Interviewer: A glutamate juts from a target helix, its negative charge right beside a greasy patch of leucine and isoleucine. The protein is dihydroneopterin aldolase from Hellea, and the binder is a nanobody.

The target sequence is: MLKVYENTSHTNLKPAKSAINDQVFIEGLVLQAQIGVFESERGIEQPVRFDISVDLGFLENTITDPTQNILRYDYIVEDVKKLLSKGHIDLVETLAESVAEICLLYDRAEQATVSVSKLSAFAEAEAVGVRITRYRDA

The starting nanobody is: QVQLVESGGGLVQPGGSLRLSCAASGFNFKRYFLNWYRQVPGQGLEWVTSILPFGNELYADSVKGRFTVSRDNPKSTVSLQMNSLKPEDTGVYYCMAERLMRDDNTHWGQGTQVTVSS

Folding the sequences together gives this model.
């Protein structure tokens, strides 16, 4: 068994390259939205559930001020509300893409997973919608 | 310091086309929602379209399929191509920029008149 990982005196002064994917998430956010392509969906609001998960990169330097690393989920919630305030959106896919774009504007965001679900579309289903994953472009 | 300046409005026949442009300065354009709103006679201010920083586009039902929004981040401009114009599209069109991530840091242009009539 190699002791390389147990002997810090033989490693560089920098920490090992971080593989930790800290995550900011919002689960079960239900908002009223004007959405959908059906005639019966025009002019009304329906409950839409958002599940949002943002995987974060780690700073290359040591963490010296923990507030610098905080990605604010309350800002994400407010921006989703801004999207919904614009008017009717035809496709849940369009809304999901837009939410993912917002998430990836944060400098630390490496990946965003966004689910957008209609809760009232079918009596037999708790939710129907889309789930997408988007990555910071390289 | 902050400015949004619309241009390209005018008089056009029904079925015609116009292209509006909005030149921005004084803020970090690439981080903003860019929006077009219009003031239609006899109605309040109506949202027309938005374009997100990475180019995702949203449209009001009344203009979908006829209008196309675009942005050029290096030139700090947002544009609205309006095709198949109708008399009900008549109004003052405003460019609006709002910052994502917090704070009401909203900037409005002064508007450009679009008139669709015979």
């Amino acid at each position: 068994m190699l002791k390389v990982y147990e002997n810090t005196s033989h490693t560089n002064l920098k920490p090992a390259k971080s593989a930790i994917n800290d995550q900011v998430f919002i689960e079960g956010l239900v908002l009223q939205a004007q959405i959908g392509v059906f005639e019966s969906e025009r002019g009304i609001e329906q409950p839409v559930r958002f599940d949002i998960s943002v995987d974060l990169g780690f700073l290359e330097n040591t963490i010296t001020d923990p507030t610098q690393n905080i990605l604010r989920y309350d800002y994400i919630v407010e921006d989703v509300k801004k999207l919904l305030s614009k008017g009717h959106i035809d496709l849940v896919e369009t809304l999901a893409e837009s939410v993912a774009e917002i998430c990836l504007l944060y400098d630390r965001a490496e990946q965003a997973t966004v689910s957008v679900s209609k809760l009232s579309a079918f009596a037999e289903a708790e939710a129907v919608g889309v789930r997408i994953t988007r990555y910071r472009d390289a | 310091q902050v400015q949004l300046v619309e241009s390209g409005g005018g008089l056009v026949q029904p079925g015609g086309s116009l292209r509006l442009s909005c030149a921005a300065s004084g803020f970090n354009f690439k981080r903003y929602f860019l929006n077009w709103y219009r003031q239609v006679p006899g109605q309040g201010l109506e949202w027309v379209t938005s374009i997100l920083p990475f180019g995702n586009e949203l449209y009001a039902d009344s203009v979908k399929g006829r209008f196309t929004v675009s942005r050029d981040n290096p030139k700090s401009t947002v544009s609205l191509q309006m095709n198949s114009l109708k008399p009900e599209d008549t109004g003052v069109y405003y460019c609006m920029a709002e910052r994502l991530m917090r704070d009401d840091n909203t900037h409005w242009g002064q508007g450009t008149q679009v008139t669709v009539s015979s």

With residues numbered sequentially along each chain, not by an antibody scheme, that glutamate is E101. How does the nanobody meet it?

Designer: Nothing here is a binding measurement; the structures and outcomes alike are computed predictions. The nanobody's CDR2 loop lies against the target's E101 and neighboring leucines, CDR1 reaches its L105 and D107, and CDR3 covers the helix bearing D79 and K82. Framework residues form salt bridges with the target's R42 and D90.

Interviewer: What does N56→Y do in CDR2?

Designer: It is predicted to diminish binding sharply. N56 hydrogen-bonds to the target's S98 and T94 backbone, and through its own backbone to E101. With tyrosine, no reliable pose emerges. The ring may be too bulky for this polar spot.

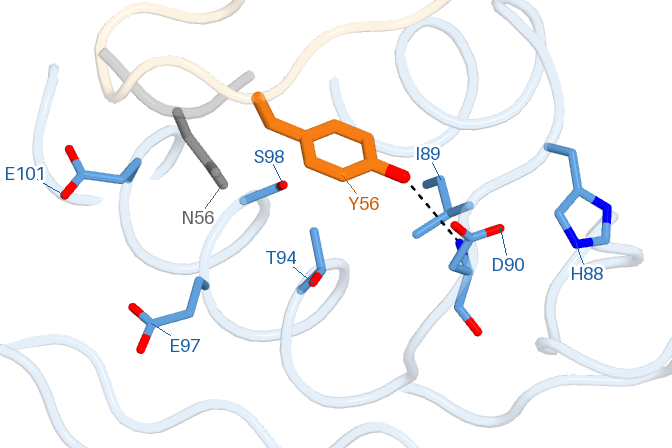
N56→Y near the target's T94, S98 and E101, with the old side chain gray, the new one orange and target residues blue. Dashes in these pictures mark polar contacts in a single prediction; a bond that most other predictions lack is treated as absent in the text.

Interviewer: And F54→T in CDR2, with M101→I in CDR3?

Designer: The calculation strongly disfavors the pair. F54 rests on the target's E101, L104 and L105, while the binder's M101 touches the target's Y106 and makes a backbone hydrogen bond to D79. Both replacements are shorter and branch near the backbone, but the variant has no dependable placement, so I can't assign blame.

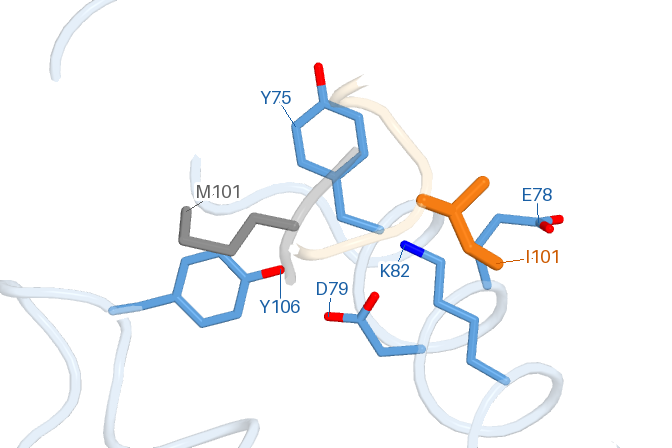
M101→I, with the variant laid onto the earlier pose, near the target's D79 and Y106.

Interviewer: How about S50→N and L52→A, both in CDR2?

Designer: That variant is predicted to bind far more weakly. S50 only grazes the target's K86, whereas L52 nestles against L83, S98 and E101. Again the pose is uncertain. Alanine could leave a hollow, or asparagine could crowd its neighbors. The starting design remains the running best.

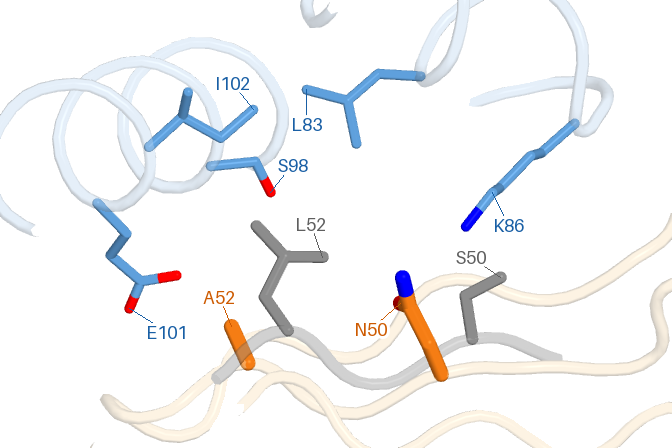
L52→A and S50→N near the target's L83, K86, S98 and E101.

Interviewer: What happens with N56→H?

Designer: Weaker binding is predicted. Histidine lies against the target's E97 and E101 and hydrogen-bonds to E101, but asparagine's bonds to T94 and S98 disappear. The ring seems a poorer fit to this stretch of helix, and we keep N56.

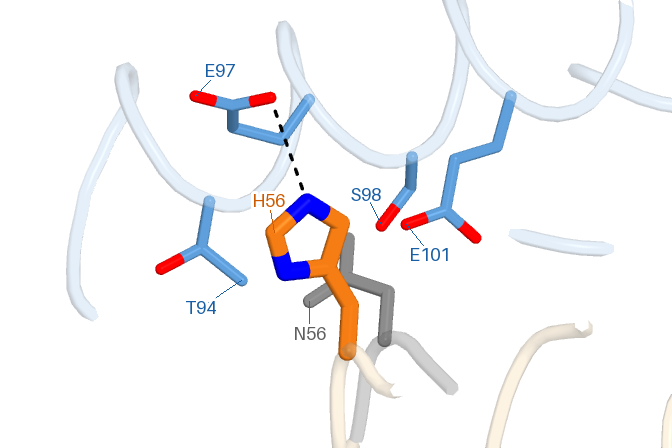
N56→H beside the target's T94, E97, S98 and E101.

Interviewer: Over in CDR3, what about L100→F?

Designer: It is predicted to boost binding, and becomes the running best. Leucine touches the target's D79, I102 and L105; phenylalanine keeps D79 and I102. Those contacts alone don't explain the gain, though a broad ring may fill the space between the helices better.

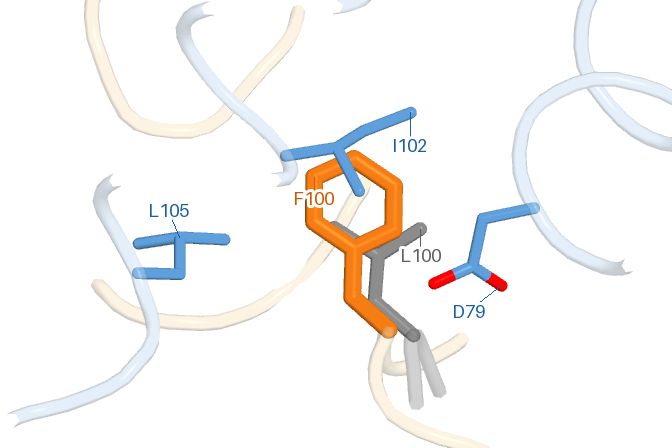
L100→F near the target's D79, I102 and L105.

Interviewer: Suppose that design takes N56→R and F100→Y.

Designer: The calculation disfavors it, so neither is kept. R56 forms a salt bridge with the target's E101 but gives up the hydrogen bonds to T94 and S98, and the binder's F54 loses its backbone bond to E101. Y100 retains phenylalanine's contacts and adds the target's K82. I suspect the long arginine disturbs CDR2, though the mutations aren't separated.

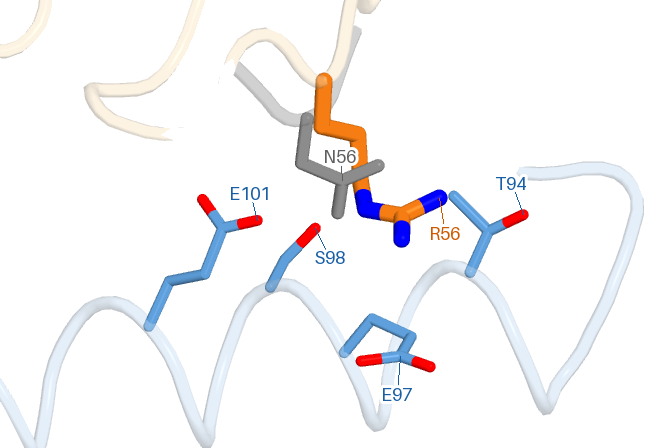
N56→R near the target's T94, E97, S98 and E101.

Interviewer: What of G55→L and Y59→F in CDR2?

Designer: Together they are predicted to diminish binding. Before and after, position 55 merely brushes the target's E101 and position 59 its H88, so direct contacts say little. The binder's N56 trades its bond to T94 for another to E101. Perhaps the turn needs glycine's flexibility. The running best is unchanged.

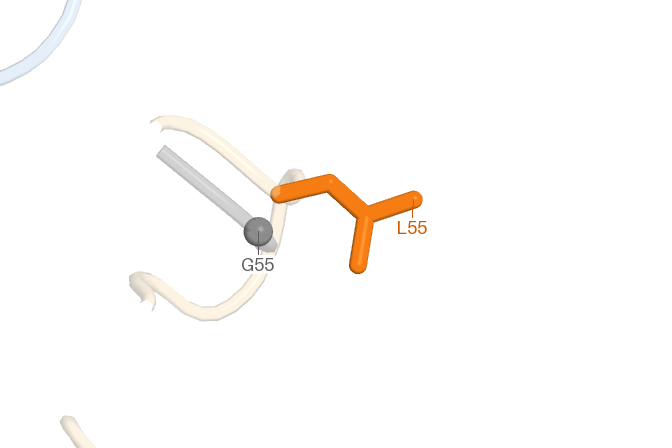
G55→L, with no target residue close enough to be drawn.

Interviewer: Staying in that loop, F54→K with N56→T?

Designer: This variant is predicted to bind more tightly, and both mutations carry forward. K54 loses phenylalanine's contact with the target's L104, keeps its hold on E101, and reaches D137 for a salt bridge. T56 leaves T94 and S98 but hydrogen-bonds to E101 through both backbone and side chain. A positive charge and a compact hydrogen-bond donor plausibly suit these acidic surroundings, though the credit is shared.

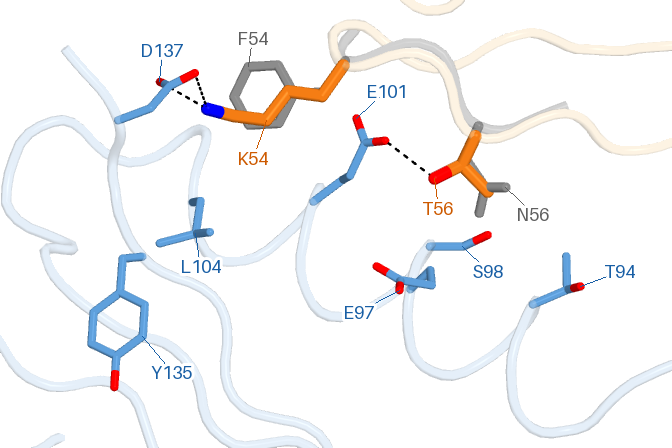
N56→T and F54→K near the target's S98, E101, L104 and D137.

Interviewer: How do L58→E and Y59→R fare, at the end of CDR2?

Designer: They are heavily disfavored by the calculation, and dropped. L58 leans on the target's I89, while glutamate only skims I89, T94 and S98. Position 59 stays marginal to the target's H88. Putting a charge where a hydrophobic contact was may be costly, though arginine could contribute.

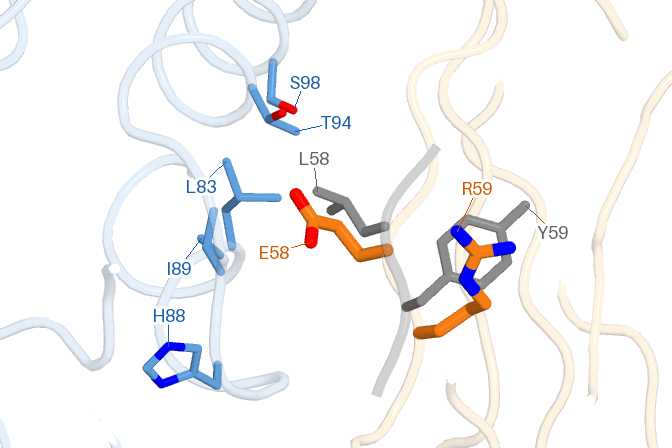
L58→E and Y59→R near the target's H88, I89, T94 and S98.

Interviewer: T56→S removes just a methyl group. What follows?

Designer: The variant is predicted to bind more weakly, so threonine stays. Serine preserves the hydrogen bonds to the target's E101 and touches S98, yet the binder's K54 loses its salt bridge to D137. Threonine's branch may steady the loop and position that lysine.

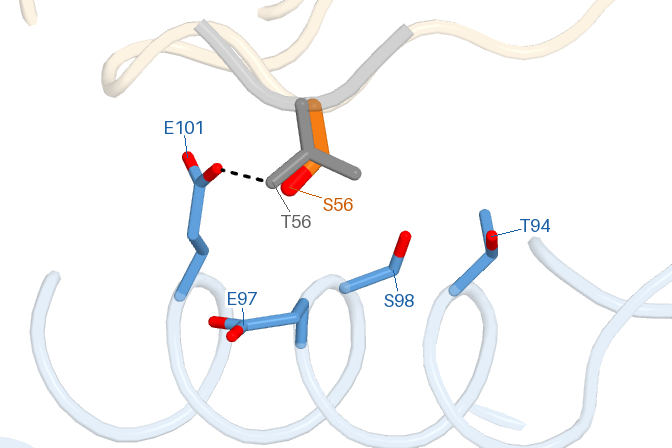
T56→S beside the target's E97, S98 and E101.

Interviewer: And D104→N in CDR3?

Designer: Predicted binding is essentially unchanged. The aspartate has no lasting target contact, while asparagine hydrogen-bonds to the target's K82. An exposed bond like this may gain little over bonding to water. The running best keeps D104.

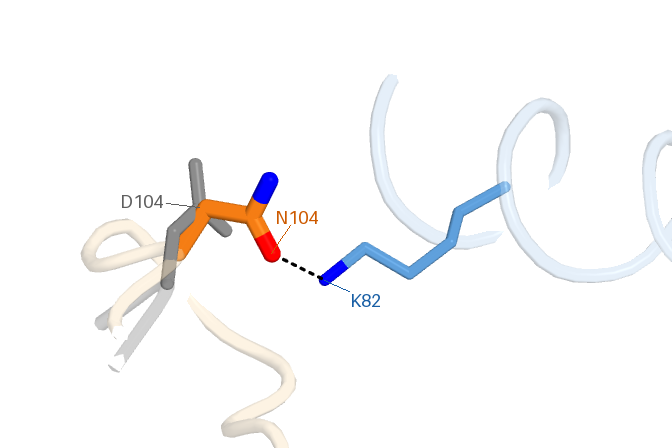
D104→N beside the target's K82.

Interviewer: What if S50→N comes with L58→P?

Designer: Much weaker binding is predicted, and both are left behind. Position 50 still hardly reaches the target's K86. Proline loses leucine's contact with I89, and the binder's T56 loses its hydrogen bonds to E101. Proline may distort the backbone, but asparagine, never tested alone, remains a suspect.

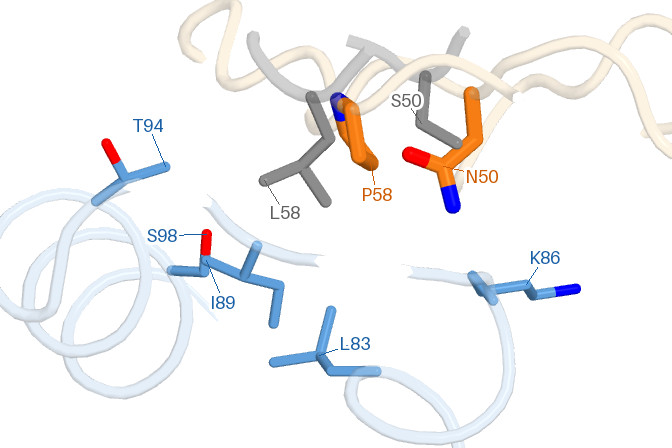
L58→P and S50→N near the target's K86, I89 and S98.

Interviewer: Take P53→L in CDR2 together with F100→Y in CDR3.

Designer: The calculation favors this variant, making it the running best. L53 keeps proline's contact with the target's L105 and adds a backbone hydrogen bond to E101, for which proline lacks the amide hydrogen. Y100 shifts from the target's D79, K82 and I102 toward L105 and Y106, and the binder's M101 moves onto L83 and K86. The freed amide is an appealing explanation, but tyrosine's part isn't isolated.

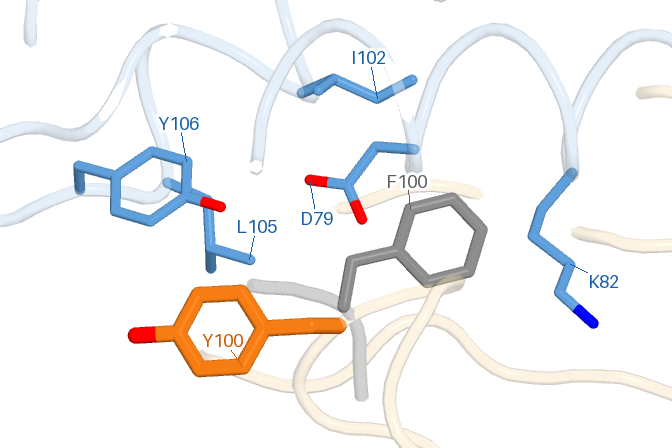
F100→Y near the target's D79, K82, I102, L105 and Y106.

Interviewer: What does R102→Q do in CDR3?

Designer: Tighter binding is predicted, so glutamine carries forward. Arginine lies along the target's Y75, E78 and D79, with a salt bridge to D79 and a hydrogen bond to Y106. Glutamine simply rests on Y106, so the local contacts don't account for the gain. The interface may settle better overall: the binder's R31 gains a hydrogen bond to the target's L104 backbone, Y37 gains one to K86, and F33 meets E101, although other polar contacts are lost.

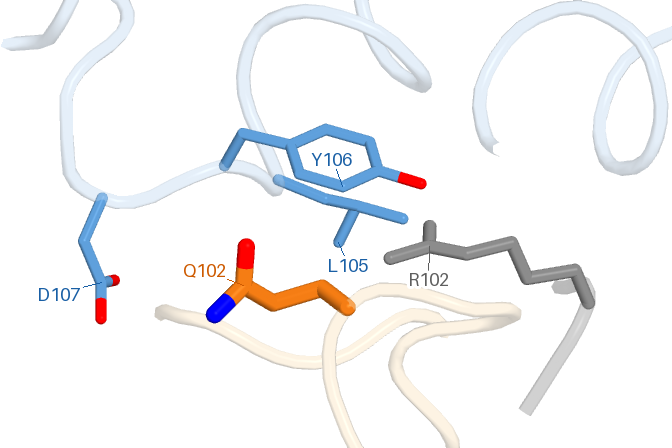
R102→Q, with the old binder laid onto the new pose, near the target's L105, Y106 and D107.

Interviewer: And Y100→S in the same loop?

Designer: It is predicted to diminish binding greatly. In the running best, Y100 spans the target's D79, K82, I102 and L105; serine scarcely reaches the surface. The binder's R99 also loses its salt bridge to the target's D107, and M101 its backbone bond to D79. The ring stays, and probably both fills space and braces CDR3.

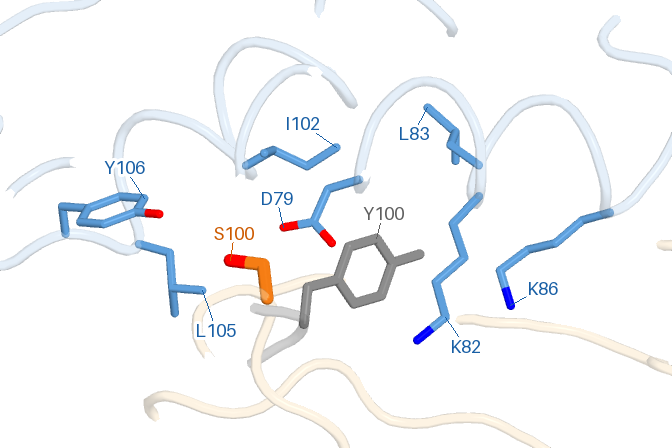
Y100→S near the target's D79, K82, I102 and L105.

Interviewer: What about F33→G in CDR1 with L53→I in CDR2?

Designer: The pair is strongly disfavored by the calculation and isn't kept. F33 covers the target's E101, I102 and L105, and glycine makes no stable contact. I53 retains the bond to E101 and the contact with L105, but loses L104. Removing the ring looks like the larger disruption, though that is an inference.

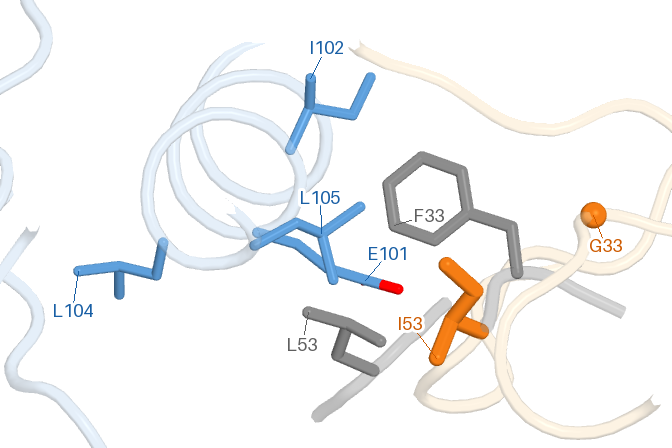
L53→I and F33→G near the target's E101, I102, L104 and L105.

Interviewer: How about R31→H in CDR1 and L52→H in CDR2?

Designer: That variant is predicted to bind much more weakly, so the running best stands. R31, despite lying near the target's like-charged R136, hydrogen-bonds to the backbone of L104 and L105; histidine only brushes L105. H52 swaps leucine's packing on S98 and E101 for a hydrogen bond to S98, and the binder's T56 loses its bond to E101. Lost reach, lost packing or both could be responsible.

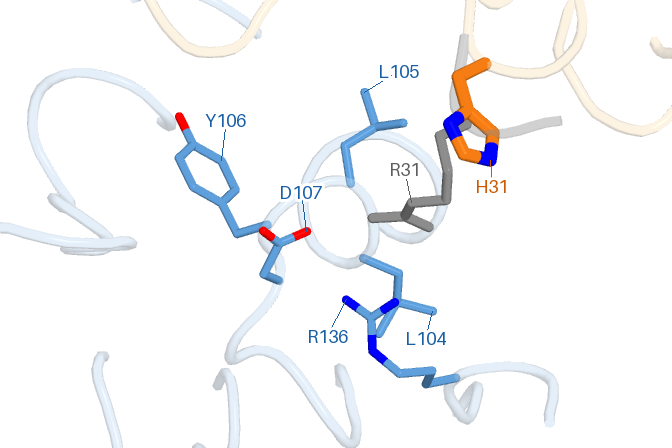
R31→H near the target's L104, L105 and R136.

Interviewer: And F33→Q?

Designer: The calculation disfavors it. Glutamine keeps the contact with the target's L105 but leaves E101 and I102, and the binder's Y37 loses its bond to K86. A flexible polar chain seems a poor substitute for a ring on this largely hydrophobic patch, so F33 stays.

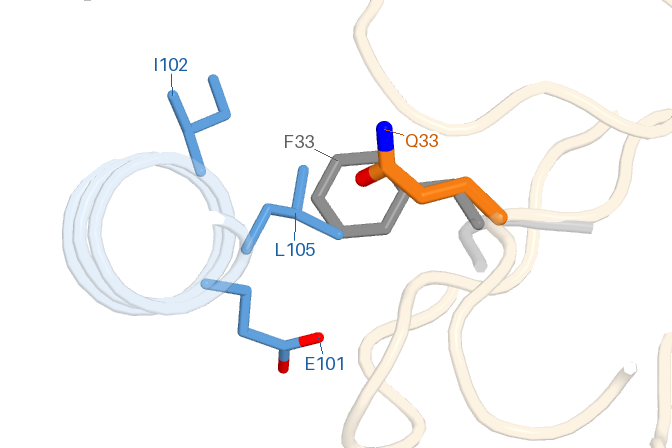
F33→Q near the target's E101, I102 and L105.

Interviewer: Which design comes out best overall?

Designer: The one carrying P53→L, F54→K, N56→T, L100→Y and R102→Q. It is predicted to bind far more tightly than the start, with a confidently modelled interface.

Its sequence is: QVQLVESGGGLVQPGGSLRLSCAASGFNFKRYFLNWYRQVPGQGLEWVTSILLKGTELYADSVKGRFTVSRDNPKSTVSLQMNSLKPEDTGVYYCMAERYMQDDNTHWGQGTQVTVSS

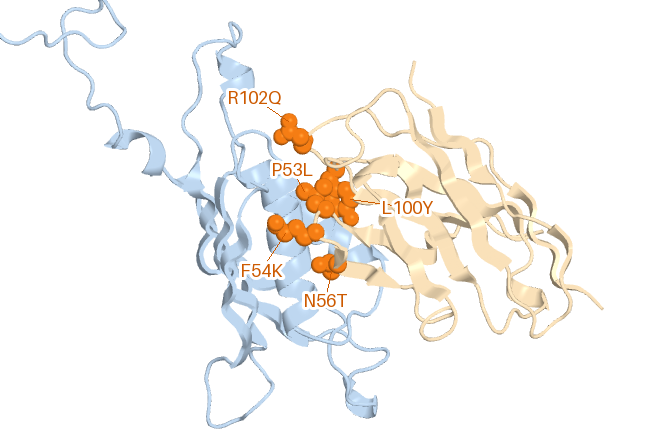
The whole final complex, with the target pale blue, the binder pale orange and side chains that differ from the start as orange spheres.

Interviewer: So what does this target want from a binder?

Designer: The predictions favor surrounding the target's E101 with hydrogen-bond donors while covering the neighboring I102, L104 and L105. In CDR2, that means backbone amides at 53 and 54, leucines at 52 and 53, a lysine at 54 reaching the target's D137, and a compact threonine at 56. Several of these preferences rest on paired mutations.

Single mutations support aromatic rings at binder positions 33 and 100, over the target's I102 and L105, and neutral glutamine over arginine at 102. Around that core, the favored design sets R31 against the backbone at the helix end and pairs its charges with the target's R42, K82, D90 and D107.

The predictions argue against rings at 56, a small or polar replacement for the rings at 33 and 100, and, less certainly, losing G55 or putting a charge or proline at 58. An added hydrogen bond or salt bridge is not enough by itself: the calculation seems to reward one only when the surrounding loop still fits.